The target is protoporphyrinogen IX dehydrogenase [quinone] from Enterococcaceae.

Target sequence: MIFLYYSTVDGQTKRIAEKIESVLKENGERVTIKEIEEKTVTDDYTFSGNDKVILLASIRYGFFPKKVYRFVEKARLANVSCESYFIGVNLIARNVEKQSVENNVYVRKFLEKITWQPTKVKIFAGALNYTKYNFFDKKMIQLIMKITNGPTDASVDTDFTDWASVKEFAESLIAE

Starting binder: QDDEDEAERNRKKFILAMAYLGALEESDPEAAEEASKKLNKFLSKGMGFEMEVDEEVIEIGKEMLKEFKKQQ

Co-folded model of the target and the binder:
Amino acid sequence: MIFLYYSTVDGQTKRIAEKIESVLKENGERVTIKEIEEKTVTDDYTFSGNDKVILLASIRYGFFPKKVYRFVEKARLANVSCESYFIGVNLIARNVEKQSVENNVYVRKFLEKITWQPTKVKIFAGALNYTKYNFFDKKMIQLIMKITNGPTDASVDTDFTDWASVKEFAESLIAE
Amino acid sequence: QDDEDEAERNRKKFILAMAYLGALEESDPEAAEEASKKLNKFLSKGMGFEMEVDEEVIEIGKEMLKEFKKQQ
């Protein structure tokens, strides 16, 4: 069975997780998908060696939310016997060079803070949803985009996600 | 013990620092220069990039300050 867990800020990480789920189900895989909650219900996190566990998370202002760290500990991802995957989603990954752990400071810092060593790490660009941000977040994101040479026109939303790459990653999880 | 979400704490600190910079630039430009250096150090440590504080950055800070005043 394939287990997808996600943490989303503005919905794009959820869309990526849902696309992965759709591709896998279309290919006959058994898949569950669940959003990580801050006030977590005590779920039983038990995985067999034939399972795959995928954690998708996005950053907020340079950091992954604390609930992501709590999930890694609570699900004991450092000790699973199955393949485990971390997918980092952030806006700087719109630059292809930032889609590696070496060059993506946010994902690198996350992995340095935990003992879990995923089987594979994947990094996707997110979306820039200016029209859905509140006043303060809109201004902060404009500033971050200015600094990182991204779009600053707050009247325009941009989807930076490479959906073909998301599909290819999902297909790589299909058992032979 | 420190259970507050670091990402949310960082967001709040950044927003407040920007509004503070906007306020200083209106009343004390020399103090604003010192505040700019502290803001850049905070961003570098938290987000891994450096920022030049120019007139556009200061204008954003002033807009944030104005919005805080409206929400009283």

All structures and binding outcomes here were predicted by computation, and none was measured.

## Round 1: Asp5Asn/Phe49Asn

The Asp5Asn/Phe49Asn variant was predicted to bind less avidly than the starting design, which remained the template. Binder loop residue Asp5 had contacted target Pro65 and Lys66, while Phe49, in another loop, had packed against target Ile144 and Ile147. The variant could not be placed reliably, but a small polar amide would plausibly cover those isoleucines poorly.

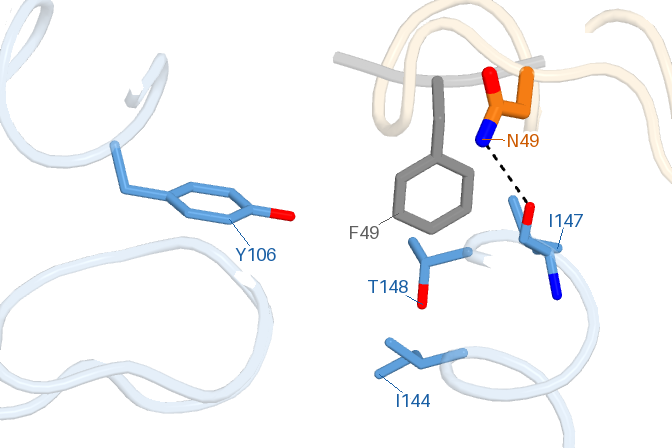
Phe49Asn near target Tyr106, Ile144, Ile147 and Thr148, with the old side chain gray, the new one orange and target residues blue. In every panel, a dashed line is a polar contact in that particular model; some don't hold up in repeat predictions, and the text doesn't count them.

## Round 2: Asn10Thr/Ile60Thr

In Asn10Thr/Ile60Thr, the modelled interaction was strengthened, and this became the template. In helix 1, Thr10 kept contact with target Phe63 but lost asparagine's hydrogen bond to the target Tyr61 backbone. In helix 3, Thr60 retained target Leu143 and added Lys139. Threonine may suit this partly polar spot, though neither mutation was tested alone.

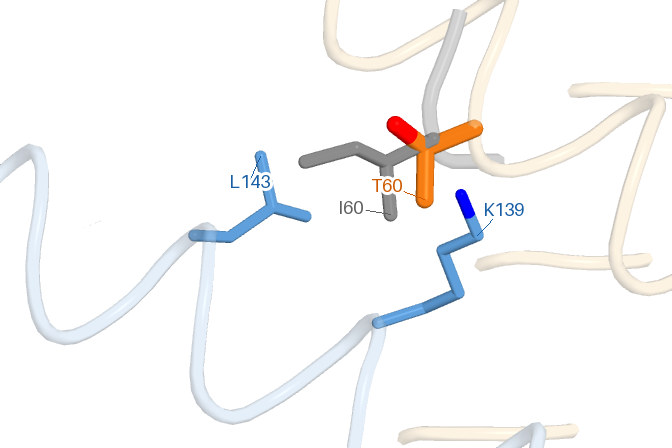
Ile60Thr beside target Lys139 and Leu143.

## Round 3: Phe49Met/Glu63Trp

For Phe49Met/Glu63Trp, predicted binding deteriorated sharply, so it was dropped. Binder Phe49 had covered target Ile144, Ile147 and Thr148, and Glu63 in helix 3 had formed a salt bridge with target Lys139. No dependable pose emerged. Both Phe49 replacements had now fared badly, suggesting that the ring mattered, although each came with another mutation.

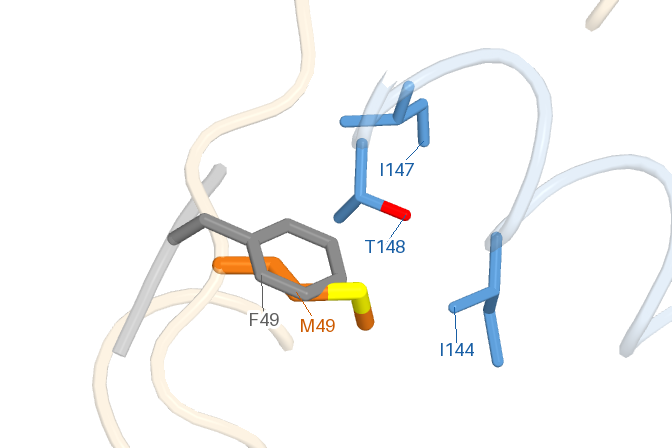
Phe49Met near target Ile144, Ile147 and Thr148.

## Round 4: Glu6Lys/Glu50Asp

Under Glu6Lys/Glu50Asp, computed affinity went down, and the template stayed. Lys6 in helix 1 still leaned on target Phe63 but brought a positive charge near target Lys113, a likely source of repulsion. Loop position 50 only grazed target Ile147 either way. Binder Lys45 also lost its backbone hydrogen bond to target Lys109.

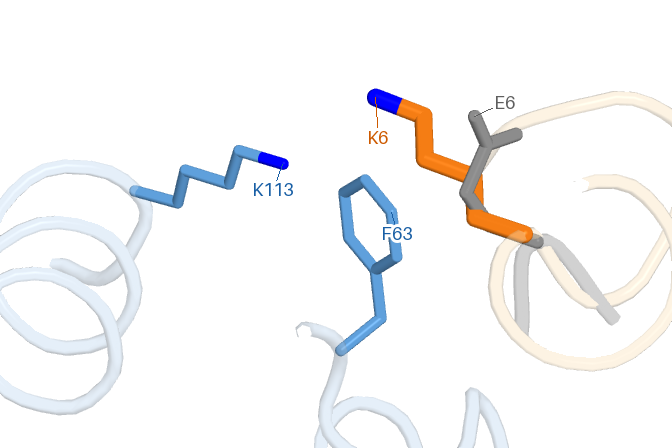
Glu6Lys beside target Phe63 and Lys113.

## Round 5: Thr10Ser/Gly46Glu

Set against the template, Thr10Ser/Gly46Glu was indistinguishable in predicted binding and was not adopted. Ser10 added packing against target Tyr61 and a hydrogen bond to its backbone. Glu46 in helix 2, replacing a glycine with little contact, reached target Phe63 and made a backbone hydrogen bond to Lys109. Binder Lys45 lost its own bond to that lysine and Met47 left target Tyr106 and Ile144, so gains and losses may have cancelled.

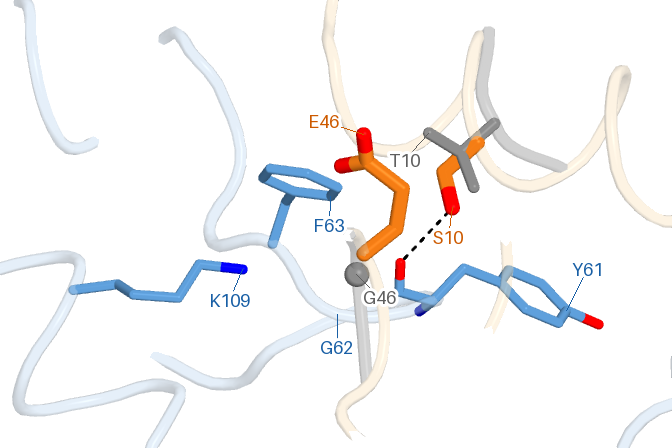
Gly46Glu and Thr10Ser among target Tyr61, Gly62, Phe63 and Lys109.

## Round 6: Met47Leu/Phe68Tyr

Met47Leu/Phe68Tyr was expected to bind more avidly than the template and replaced it. Like methionine, Leu47 in helix 2 packed against target Tyr61, Tyr106 and Ile144, with a backbone hydrogen bond to Tyr106. Tyr68 in helix 3 stayed on target Phe136. The unchanged contacts did not explain the gain, though the less flexible leucine might cost less to immobilize.

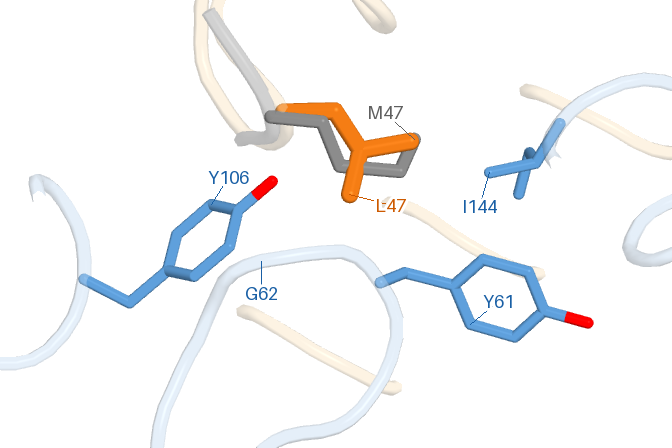
Met47Leu among target Tyr61, Gly62, Tyr106 and Ile144.

## Round 7: Met51Arg/Glu56Lys

In Met51Arg/Glu56Lys, the predicted interaction was greatly weakened, and the pair was discarded. Loop residue Arg51 kept target Ile147 and added a hydrogen bond to Asn149. In helix 3, however, Lys56 gave up glutamate's packing and salt bridge with target Lys146. Adding positive charges near that lysine was probably unfavorable.

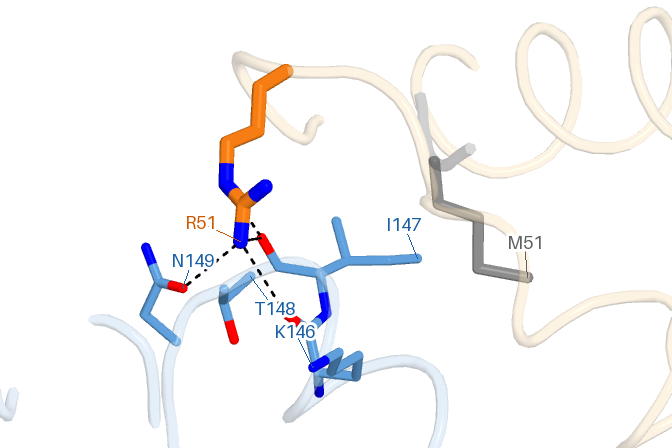
Met51Arg near target Lys146, Ile147, Thr148 and Asn149, with the old binder overlaid on the new pose.

## Round 8: Thr10Val/Glu56Asp

For Thr10Val/Glu56Asp, modelled binding deteriorated, leaving the template in place. Val10 added target Tyr61 to its Phe63 contact. The shorter Asp56 kept the salt bridge with target Lys146 but no longer packed against it. That loss may have contributed, as may binder Phe49 leaving target Thr148 and binder Tyr68 leaving target Phe136.

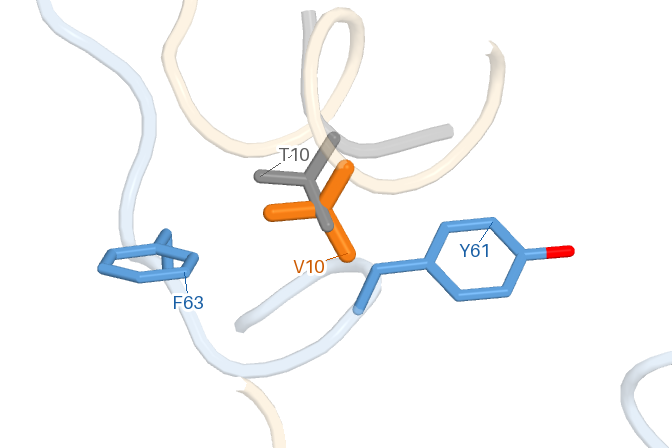
Thr10Val beside target Tyr61 and Phe63.

## Round 9: Ala7Gly/Phe42Leu

Under Ala7Gly/Phe42Leu, predicted affinity went up, making this the new template. Ala7 in helix 1 had rested on target Arg60, which glycine merely brushed. Position 42 in helix 2 had no lasting target contact either way. Binder Thr10 switched from target Phe63 to Tyr61, and binder Arg11 gained a hydrogen bond to target Asn134. The benefit may have come indirectly, from helix 1 settling differently.

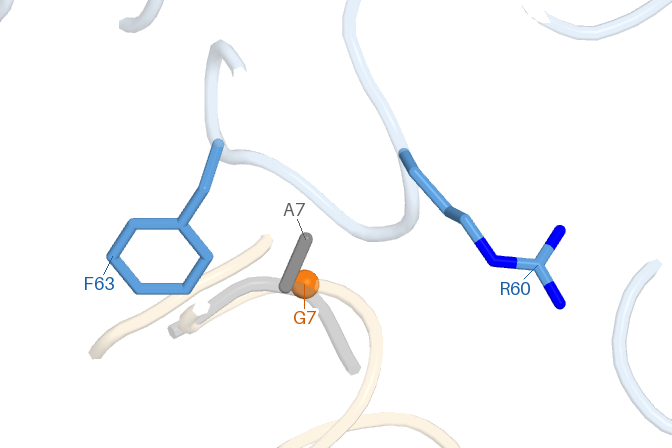
Ala7Gly near target Arg60 and Phe63.

## Round 10: Gly46Leu/Glu56Asp

Compared with the template, Gly46Leu/Glu56Asp was far inferior in computed binding and was rejected. Leu46 packed against target Tyr61 and made a backbone hydrogen bond to Tyr106, but binder Phe14 and Leu47 both lost that Tyr61 ring, suggesting displacement. Binder Arg11 lost target Asn134, and Asp56 again kept only the salt bridge to target Lys146.

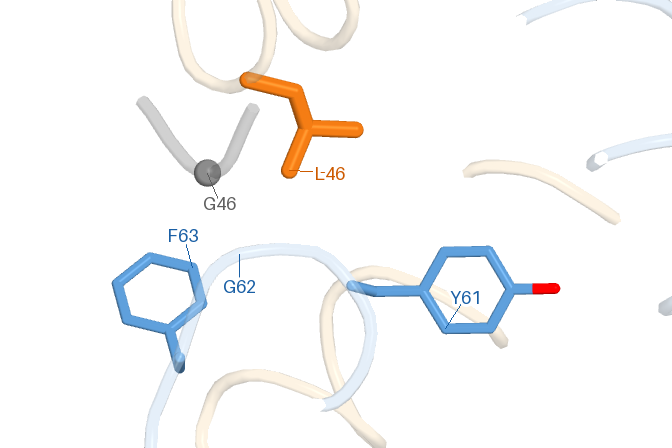
Gly46Leu beside target Tyr61, Gly62 and Phe63.

## Round 11: Ile15Lys/Gly46Leu

Ile15Lys/Gly46Leu was predicted to bind much less avidly and was set aside. Lys15 in helix 1 retained isoleucine's partners, target Phe136 and Met140, but put a charge on a greasy surface. Leu46 reached target Tyr61 and Ile144, while binder Leu47 lost the former and Phe49 the latter. Either mutation could have hurt.

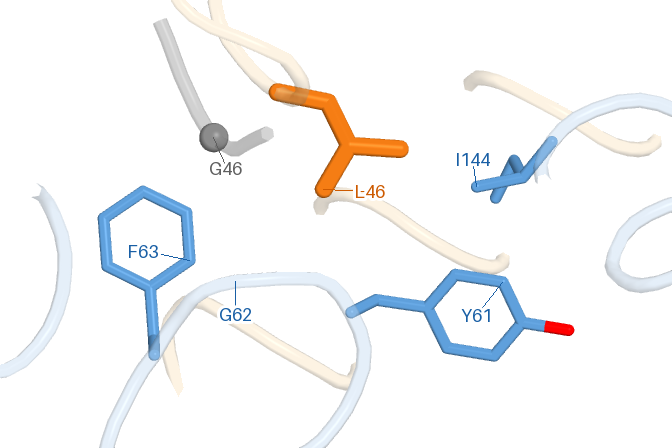
Gly46Leu among target Tyr61, Gly62, Phe63 and Ile144.

## Round 12: Val57Ala/Glu67Phe

In Val57Ala/Glu67Phe, both in helix 3, the modelled interaction was severely weakened, so the template stayed. Position 57 only skimmed target Leu143 before and after. Phe67 packed against target Phe135 and Phe136, as glutamate already had. These local contacts offered no explanation, though farther away binder Thr10 and Phe14 lost target Tyr61.

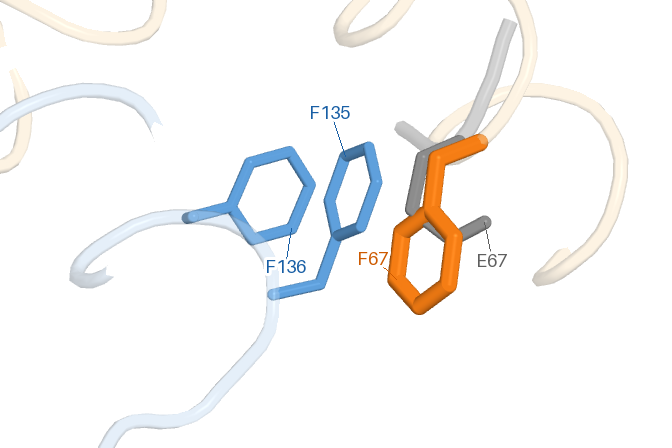
Glu67Phe against target Phe135 and Phe136.

## Round 13: Arg11Ile/Glu56Pro

For Arg11Ile/Glu56Pro, expected binding deteriorated steeply, and neither mutation was kept. Arg11 in helix 1 had packed on target Tyr61, hydrogen-bonded to Asn134 and formed a salt bridge with Asp137, despite sitting near target Arg60. Isoleucine contacted Tyr61 and Met140 but could supply neither polar link. Pro56 scarcely reached target Lys146, so both sites had lost their charge pairing.

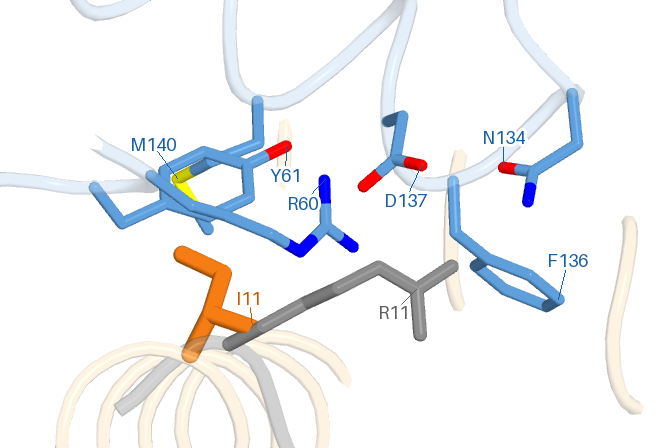
Arg11Ile among target Arg60, Tyr61, Asn134, Asp137 and Met140.

## Round 14: Arg11Trp/Ser44Gln

Under Arg11Trp/Ser44Gln, predicted affinity dropped a long way, and the template was retained. Trp11 hydrogen-bonded to target Tyr61 and Asp137 and added packing on Met140 and Ile144, but lacked arginine's salt bridge and Asn134 bond. Binder Phe14 lost target Tyr61 and Ile144, perhaps crowded out by the indole. Gln44 in helix 2 lost only serine's faint contact with target Lys109.

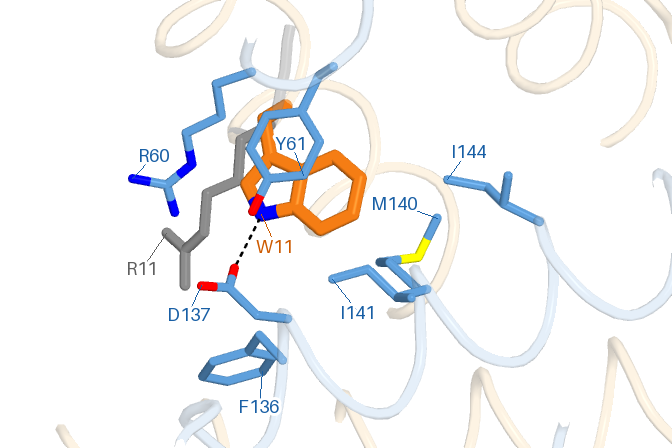
Arg11Trp among target Arg60, Tyr61, Asp137, Met140 and Ile144.

## Round 15: Gly46Leu/Gln71Leu

Against the template, Gly46Leu/Gln71Leu came out far inferior in predicted binding and was dropped. Leu71 in helix 3 kept glutamine's contact with target Phe136. Leu46 hardly engaged the target, yet binder Phe14 and Leu47 lost target Tyr61. Every Leu46 variant had separated Leu47 from that ring and fared badly. Since glutamate was tolerated on an earlier template, leucine's branched shape may have been the problem.

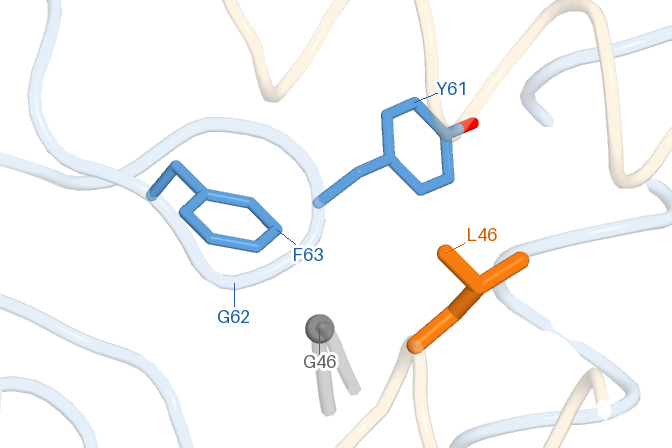
Gly46Leu near target Tyr61, Gly62 and Phe63.

## Round 16: Glu56His/Glu63Asp

Glu56His/Glu63Asp was expected to bind about as well as the template, which was kept. His56 still packed against target Lys146 without the salt bridge, and Asp63 lost glutamate's salt bridge to target Lys139. Neither charge pair therefore seemed essential. At position 56, packing may have mattered more, since the aspartate, lysine and proline variants all lacked it and did worse.

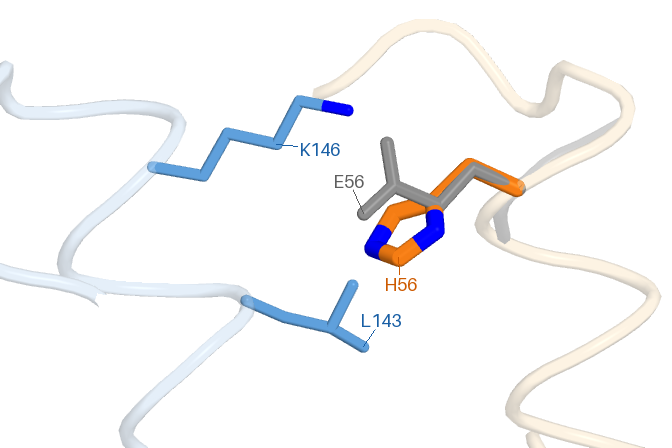
Glu56His beside target Leu143 and Lys146.

## Round 17: Ile15Val/Glu67Lys

In Ile15Val/Glu67Lys, the computed interaction was much weakened, so it was not carried forward. Val15 still met target Phe136 and Met140, and Lys67 still met target Phe135 and Phe136. Binder Phe14, however, lost target Tyr61 and Ile144. The smaller valine may have loosened its neighbor's seating, though the charge reversal could also have been responsible.

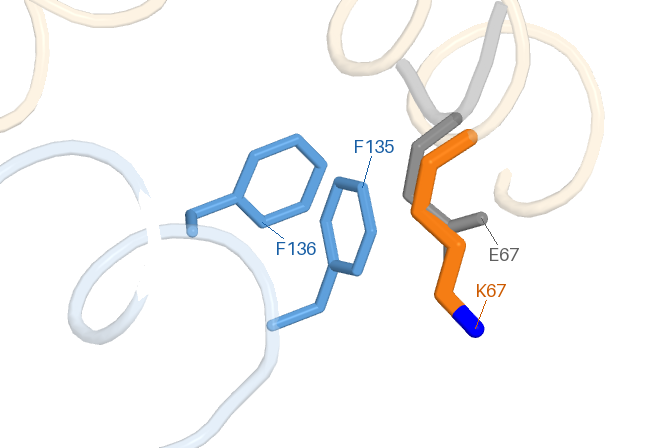
Glu67Lys against target Phe135 and Phe136.

## Round 18: Asp54Glu/Gln71Leu

For Asp54Glu/Gln71Leu, predicted binding deteriorated, and the template stood. Loop residue Asp54 had formed a salt bridge with target Lys146, whereas the longer glutamate held no stable contact. Leu71 remained on target Phe136. Binder Leu47 gained target Ile147 and Thr148, but Thr10 and Phe14 lost target Tyr61, suggesting an unfavorable shift in the pose.

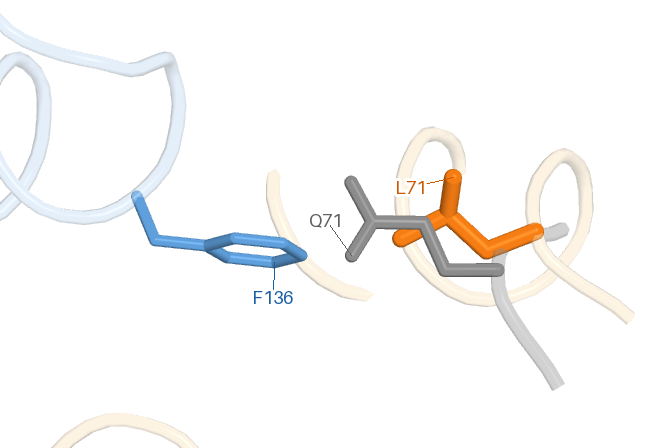
Gln71Leu beside target Phe136.

## The final design

The best design came from round 9 and carried Ala7Gly/Asn10Thr/Phe42Leu/Met47Leu/Ile60Thr/Phe68Tyr. It was predicted to bind far better than the start, with a confidently modelled interface.

Final binder: QDDEDEGERTRKKFILAMAYLGALEESDPEAAEEASKKLNKLLSKGLGFEMEVDEEVIETGKEMLKEYKKQQ

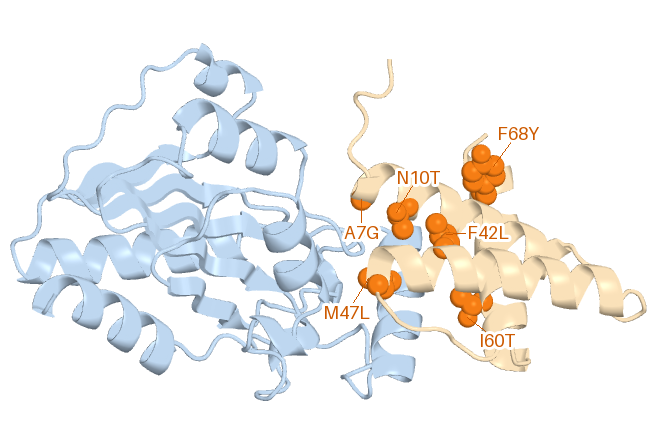
The final complex, with the target pale blue, the binder pale orange and side chains that differ from the start shown as orange spheres.

## What this target wants

The predictions favored hydrophobic coverage of target Tyr61 and the helical face running from Phe136 to Thr148. Binder Phe14 and Leu47 shared target Tyr61 and Ile144, with Phe49 supplying a ring against Ile144, Ile147 and Thr148. Binder Ile15, Met18, Met64 and Tyr68 provided nonpolar surface across target Phe136, Met140 and Leu143.

Among the binder's polar residues, the models favored Arg11 for target Asn134 and Asp137, and Asp54 plus a position 56 side chain able to lie against target Lys146. Small residues at binder positions 7, 10 and 60 accompanied predicted gains.

They disfavored leucine at binder position 46, replacing Arg11, Ile15, Phe49 or Glu67, and positive charges facing target Lys113 or Lys146. Because mutations came in pairs, these single-position preferences remain inferences. A recurring warning was that new contacts did not rescue variants in which binder Phe14 or Leu47 had lost target Tyr61.